Substitutions in a minibinder against a YdhG-like protein

The target is a YdhG-like domain-containing protein from Paenibacillaceae.

Target sequence: MTAKKDNNKTKKLTGQEQAEKFLSELNHPLKPEIEYVRNIIREANDQLSEHMKWNAPSYFIHGDDRITFNLHGKEGFRLIFHCGSKVTEHAKGKPLFEDSTELLEWLAGDRAAIRFRSLDEIELKKESLKQVVNKWIDVTKDI

Its site combines strand residues, including K53, T68, N70, R78, I80, R111 and R115, with loop residues such as W54, N55, H72, H82, G84 and S85. The binder is a helical protein of 79 residues.

Starting sequence: SENETEEERRERLRHLIRDLEAGGRIDEEGVEELFEYHFKQLSARELRMILELLEEMGWRESKSKRKMREVAKRVLREK

In silico complex, binder last:
């Protein structure tokens, strides 16, 4: 009986476990809000995988990232919607789609952001956020 | 790793450059800190290779490439 052999396997964390460890150690004034948005993303689309990239939780499908936290700053944080290592021609063109939720702030034709500042704001936007997460993935997953 | 061939090392550093370029699009405000964090983990030899690779690789956004070169040179001087 050797159930204790696996006790020290923390160095081989899954991407999800890496994000959980990062969040557990995170010193950010909006940490609970960040964790809440994380849960919304995960609930919205079960095809997304999670890992740490660019020093933040990041969500990918087919091996390339599409949604990444930007935790710079103390008074708010953002989700960045992007096309990872791909898509340069849309950067100078029209937005990839018309955002019916009006949550996205377009930074380029193929990159957008949503900023959050409070739990109340996130709760009001929750269903729209799920919708835009799924729309982003539907539009970009084959790029 | 210390057992890498030179070609393997160049390829690994090329991938790092591409990842950092993508990261700069994701966090433009923190791009300098992002580049600095990763470059500080490289040896002086590897940083010189980064500088060589930046001149080899085709790049369309000159501001991003210039910032990466600037940070790499600064970190290299501090080695």
């Amino acid at each position: 009986m050797t159930a204790k052999k696996d006790n020290n396997k923390t160095k081989k964390l899954t991407g999800q476990e890496q994000a959980e460890k990062f969040l557990s150690e995170l010193n950010h004034p909006l940490k609970p809000e960040i964790e809440y948005v994380r849960n919304i993303i995960r609930e919205a689309n079960d095809q997304l995988s999670e890992h740490m990239k660019w020093n933040a939780p990041s969500y990918f499908i087919h091996g390339d990232d599409r949604i990444t936290f930007n935790l710079h700053g103390k008074e708010g944080f953002r989700l960045i919607f992007h096309c990872g290592s791909k898509v340069t021609e849309h950067a100078k063109g029209k937005p990839l789609f018309e955002d019916s939720t009006e949550l996205l702030e377009w930074l380029a034709g193929d990159r957008a952001a949503i900023r959050f500042r409070s739990l109340d704001e996130i709760e009001l936007k929750k269903e729209s956020l799920k919708q835009v997460v799924n729309k982003w993935i539907d539009v970009t997953k084959d790029i | 790793s210390e057992n890498e061939t030179e070609e393997e090392r160049r390829e690994r550093l090329r991938h790092l450059i591409r990842d950092l370029e993508a990261g700069g699009r994701i966090d433009e405000e923190g791009v300098e800190e992002l580049f600095e964090y990763h470059f500080k983990q490289l040896s002086a030899r590897e940083l010189r290779m980064i500088l060589e690779l930046l001149e080899e690789m085709g790049w369309r956004e000159s501001k991003s490439k210039r910032k990466m070169r600037e940070v790499a040179k600064r970190v290299l001087r501090e080695k």

All structures and changes in binding described here come from computation, not from experiment.

At the start, the binder's first helix pairs D19 with target K53, places R25 against target G84 and R111, and rests I26 on target W54, T68, I80 and H82. A loop carrying D27 and E29 leads into the second helix, where L34 also meets target W54. Each step alters the reference, the best design so far. Substitutions always refer to the binder.

The first step combines D27H and E33L. D27 hydrogen-bonds to target N70, while E33 only grazes target H72. Predicted binding is essentially unchanged, and the starting design remains the reference. Histidine keeps the hydrogen bond and lies against target W54, T68 and N70, while leucine still only grazes H72. Preserving the link to N70 may explain the tolerance.

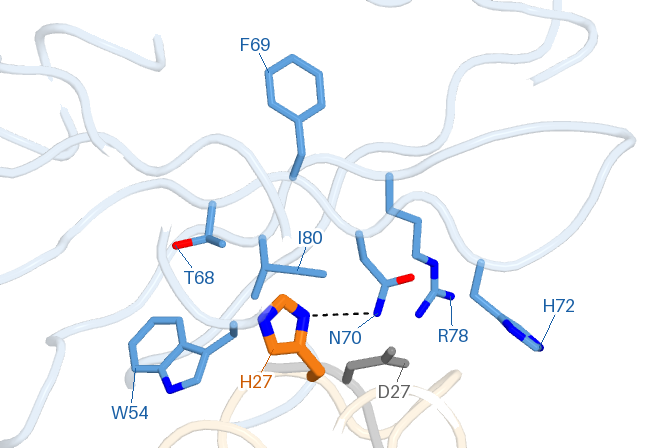
D27H near target W54, T68 and N70, with the old side chain in gray, the new one in orange and target residues in blue. Only one of the repeated predictions is pictured each time, with dashes for its possible hydrogen bonds; the text goes by what most predictions agree on, which may be fewer bonds.

Next come R25P and D27Y. R25 hydrogen-bonds to the backbone of target G84 and contacts target R111, and D27 has its bond to target N70. The pair is computed to be unfavorable and is dropped. No reliable binding arrangement emerges, so the new contacts are unknown. Proline could distort the first helix or tyrosine could crowd the site.

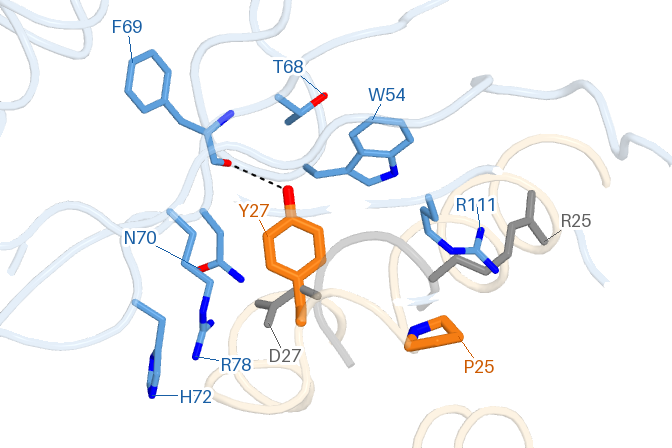
R25P and D27Y with target W54, N70, R78 and R111.

E28M and L34E replace a loop residue that brushes target R111 and the leucine resting on target W54. This design is predicted to bind more weakly and is set aside. M28 finds no lasting partner, and E34 hydrogen-bonds to target N55 instead of covering W54. Losing nonpolar contact with the tryptophan is a plausible cost, though the two changes are not separated.

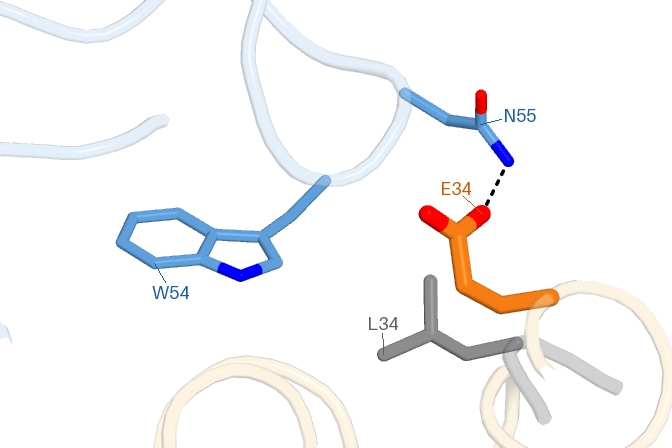
L34E beside target W54 and N55.

H38Y changes a second-helix residue that has no stable contact with the target. The variant is predicted to bind more tightly and becomes the reference. Tyrosine lies against target W54 and hydrogen-bonds to the backbone of W54 and N55. Binder D27 also gains a salt bridge to target R78 and contact with I80. The longer aromatic side chain probably reaches a surface that histidine fails to engage.

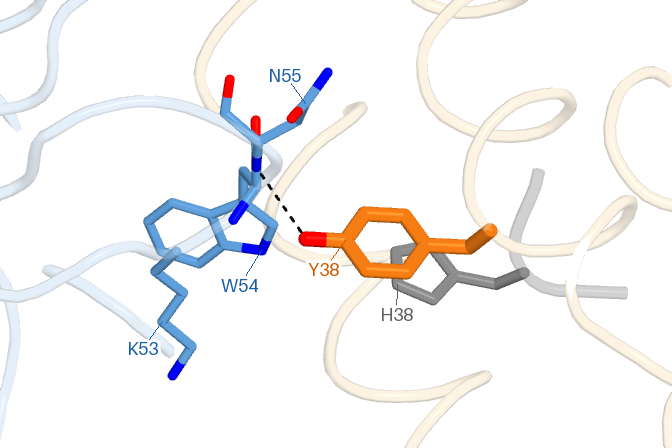
H38Y with target K53, W54 and N55.

D19N and Y38Q alter an aspartate with a backbone hydrogen bond to target W54 and the tyrosine at target W54 and N55. Together they are computed to be strongly unfavorable, so neither is kept. N19 retains the backbone bond, but Q38 loses hold of the target, and binder E29 loses its links to target N70 and R115. The missing ring is a likely cause, although removing the charge at 19 may contribute.

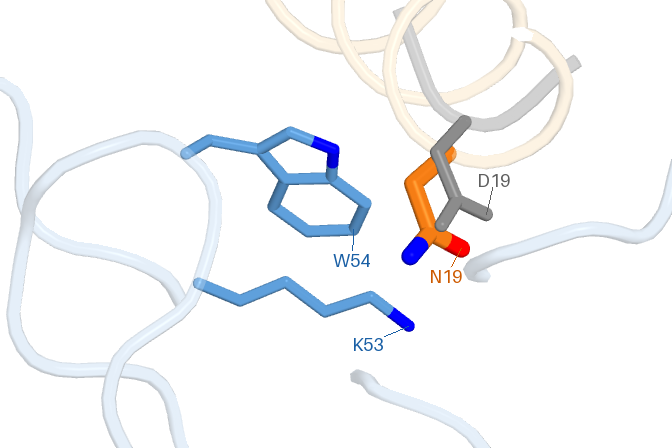
D19N near target K53 and W54.

K73E reverses a charge in the fourth helix, where the lysine makes no steady target contact. The design is predicted to bind more weakly, and the reference stands. Glutamate finds no partner either. Binder R25 and E29 lose hydrogen bonds to target S85 and N70, but no direct contact explains why.

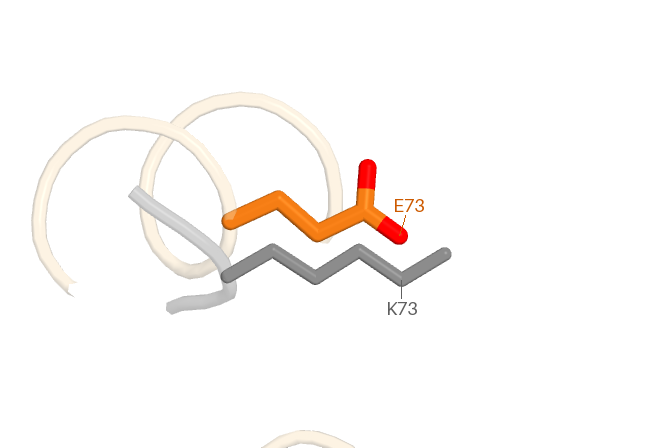
K73E, with no target residue close enough to draw.

The following step pairs E2M, at a position with no regular target contact, with Y38H, at the tyrosine lying on target W54. The result is predicted to bind much more weakly and is discarded. Neither new residue holds the target, and the contacts of binder D27 with target I80 and of E29 with target N70 and R115 disappear. Since this reverses H38Y, position 38 is probably responsible.

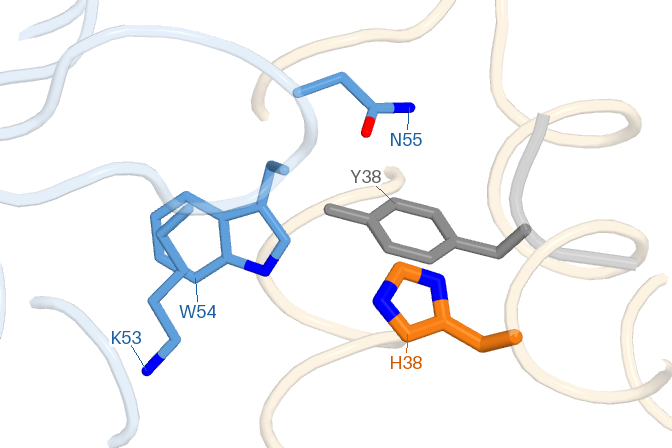
Y38H with target K53, W54 and N55.

A22E is then tried with K73E. A22 lightly touches target W54 and S85, and K73 has no lasting partner. The combination is computed to be favorable, and both substitutions enter the reference. E22 presses against W54 and S85 and hydrogen-bonds to the S85 backbone, despite the nearby negative charge of target D64. Because K73E alone is computed to be unfavorable, the gain likely comes from glutamate filling space that alanine leaves open.

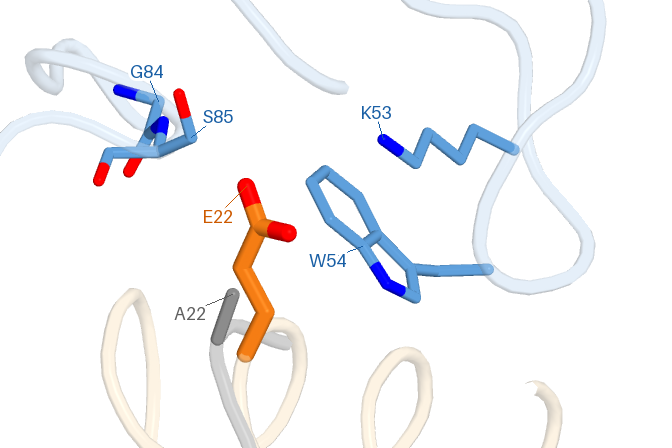
A22E among target K53, W54, G84 and S85.

E78R changes another fourth-helix residue without a steady target contact. It is computed to be about neutral and is not adopted. The arginine does not engage the target either, which fits the result, although binder E22 and R25 pick up contacts with target G84 and V87.

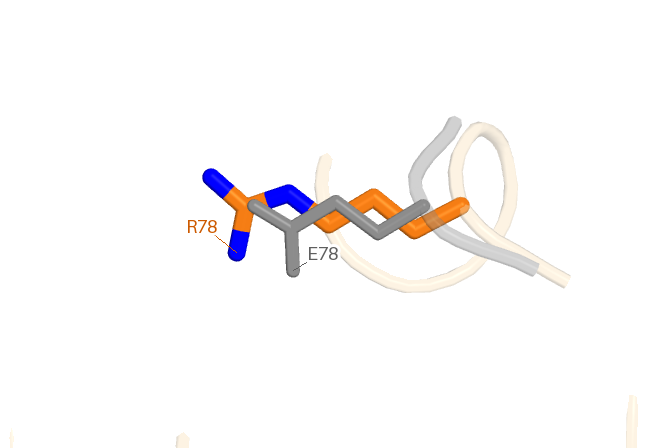
E78R, with no target residue near enough to show.

R25M and Y37W replace the arginine bonded to target G84 and R111 and a tyrosine resting on target N55. Binding is predicted to be weaker, so the reference is retained. W37 still lies on N55, but M25 only skims R111, and binder E22 loses its bond to target S85. Methionine lacks arginine's hydrogen-bonding end group, which may account for the loss, though the bulkier tryptophan could share in it.

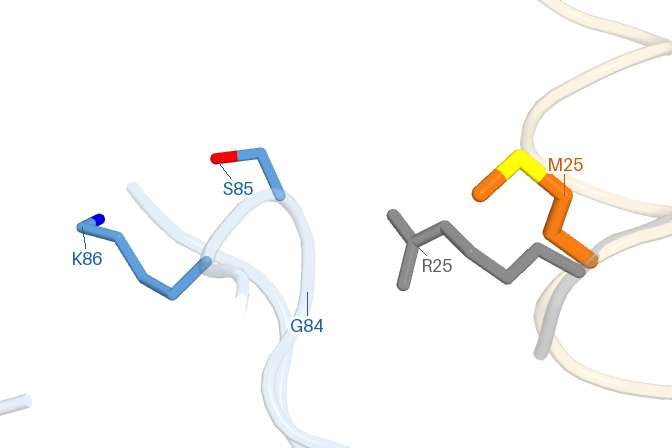
R25M beside target G84, S85 and K86.

H15K and S64P alter positions in the first and fourth helices, neither in steady contact with the target. This design is predicted to bind more tightly, and both are carried forward. The new residues also lack target partners, and the only added contact is between binder E22 and target G84. The contacts do not explain the gain or assign it to either substitution.

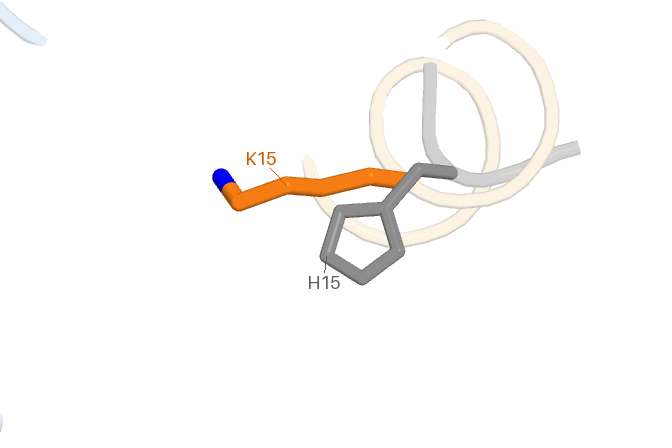
H15K, with no target residue within drawing range.

E29D and L34F come next. E29 forms salt bridges with target R78 and R115, touches H72 and makes a backbone hydrogen bond to N70, while L34 sits on target W54. The pair is computed to be unfavorable and is not kept. F34 still meets W54. D29 keeps the backbone bond and touches R78, but loses the salt bridges and the H72 contact. Aspartate may simply be too short, although a poorer fit of phenylalanine is also possible.

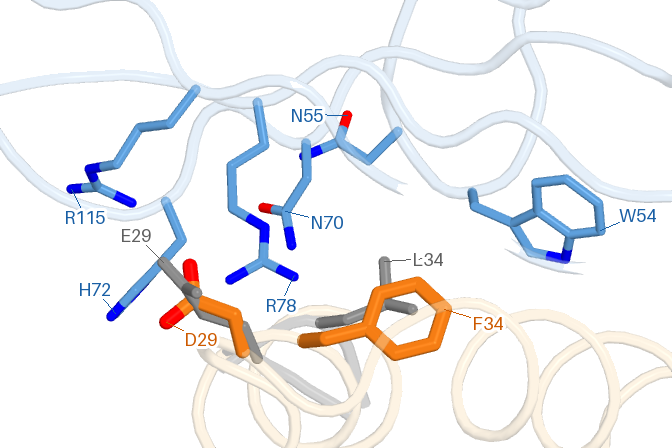
E29D and L34F with target W54, N70, H72, R78 and R115.

E22A and Y38H restore two starting residues. In the reference, E22 forms a salt bridge with target K53 and contacts W54, G84 and S85, while Y38 rests on target W54 and N55. The variant is predicted to bind more weakly and is dropped. A22 retains only the W54 contact, and H38 scarcely reaches N55. Given the earlier steps, both losses probably matter.

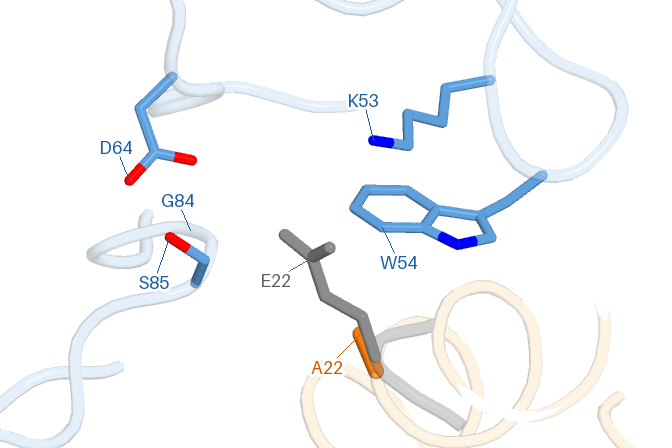
E22A with target K53, W54, D64, G84 and S85.

Y38W enlarges the ring that lies on target W54 and N55. This is computed to be unfavorable, and tyrosine stays. Tryptophan hydrogen-bonds to N55 but no longer sits against W54. Aromatic character alone thus seems insufficient, and the ring must also have a shape that fits.

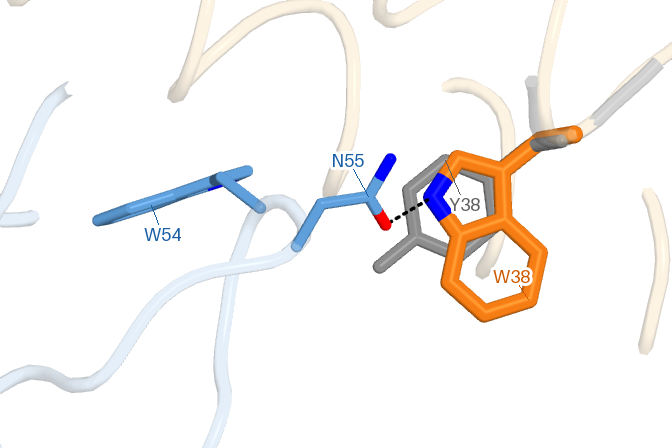
Y38W beside target W54 and N55.

D27E and E29L change the binder's loop, where D27 contacts target N70, R78 and I80, and E29 pairs with target R78 and R115. The design is predicted to bind far more weakly and is set aside. E27 keeps its salt bridge to R78 and its contact with I80 but loses the bond to N70. L29 retains only the backbone bond to N70, and binder E33 loses its hydrogen bond to target H72. Removing an acid from beside the arginines is a likely cost, possibly compounded by the longer side chain at 27.

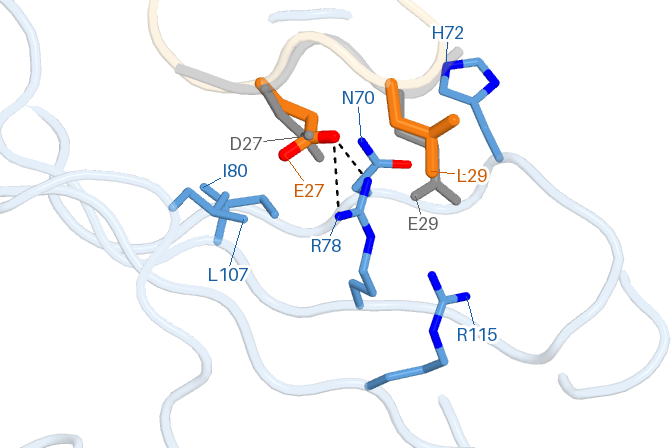
D27E and E29L with target N70, H72, R78, I80 and R115.

R9L and Y38F replace an arginine with no steady target contact and the tyrosine that lies on target W54 and bonds to the N55 backbone. Predicted binding stays about level, and the reference is unchanged. L9 has no target partner, while F38 rests on W54 and N55 without the hydrogen bond. This suggests that the ring matters more than the hydroxyl group.

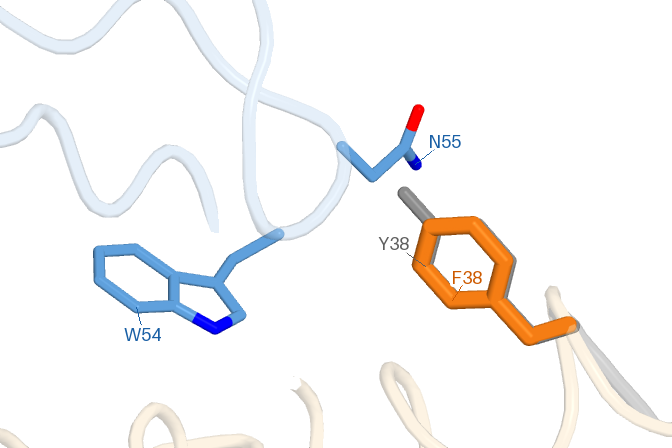
Y38F beside target W54 and N55.

The best design overall carries H15K, A22E, H38Y, S64P and K73E. It is predicted to bind much more tightly than the start, and its modelled interface is a confident one.

Final sequence: SENETEEERRERLRKLIRDLEEGGRIDEEGVEELFEYYFKQLSARELRMILELLEEMGWRESKPKRKMREVAERVLREK

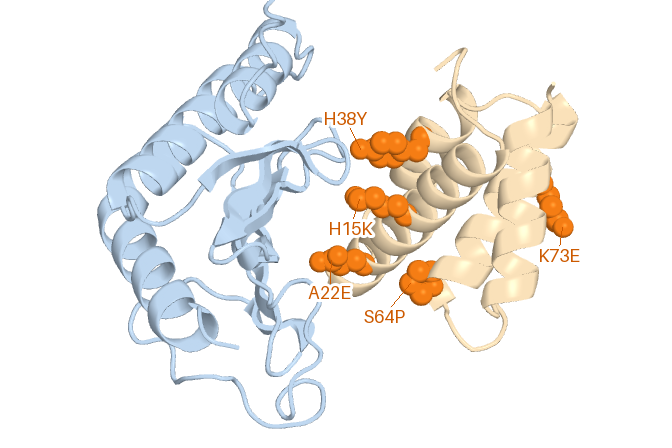
The final complex, with the target in pale blue, the binder in pale orange and the side chains that differ from the start as orange spheres.

The predictions favor a binder that surrounds target W54. Binder position 38 does best with tyrosine or phenylalanine, while designs with histidine, glutamine or tryptophan there fare worse. Glutamate suits position 22, where it reaches target K53 and the S85 backbone. D19, I26 and L34 complete this patch, although I26 is never varied and the other two change only in paired substitutions.

The predictions also favor a polar network beside it, with glutamate at binder position 29 for target R78 and R115, aspartate or possibly histidine at 27 for target N70, and arginine at 25 for the backbone of target G84. This evidence comes from paired substitutions and is less certain. It argues against shortening or neutralizing E29, putting proline or methionine at 25, and replacing L34 with an acid or a larger ring.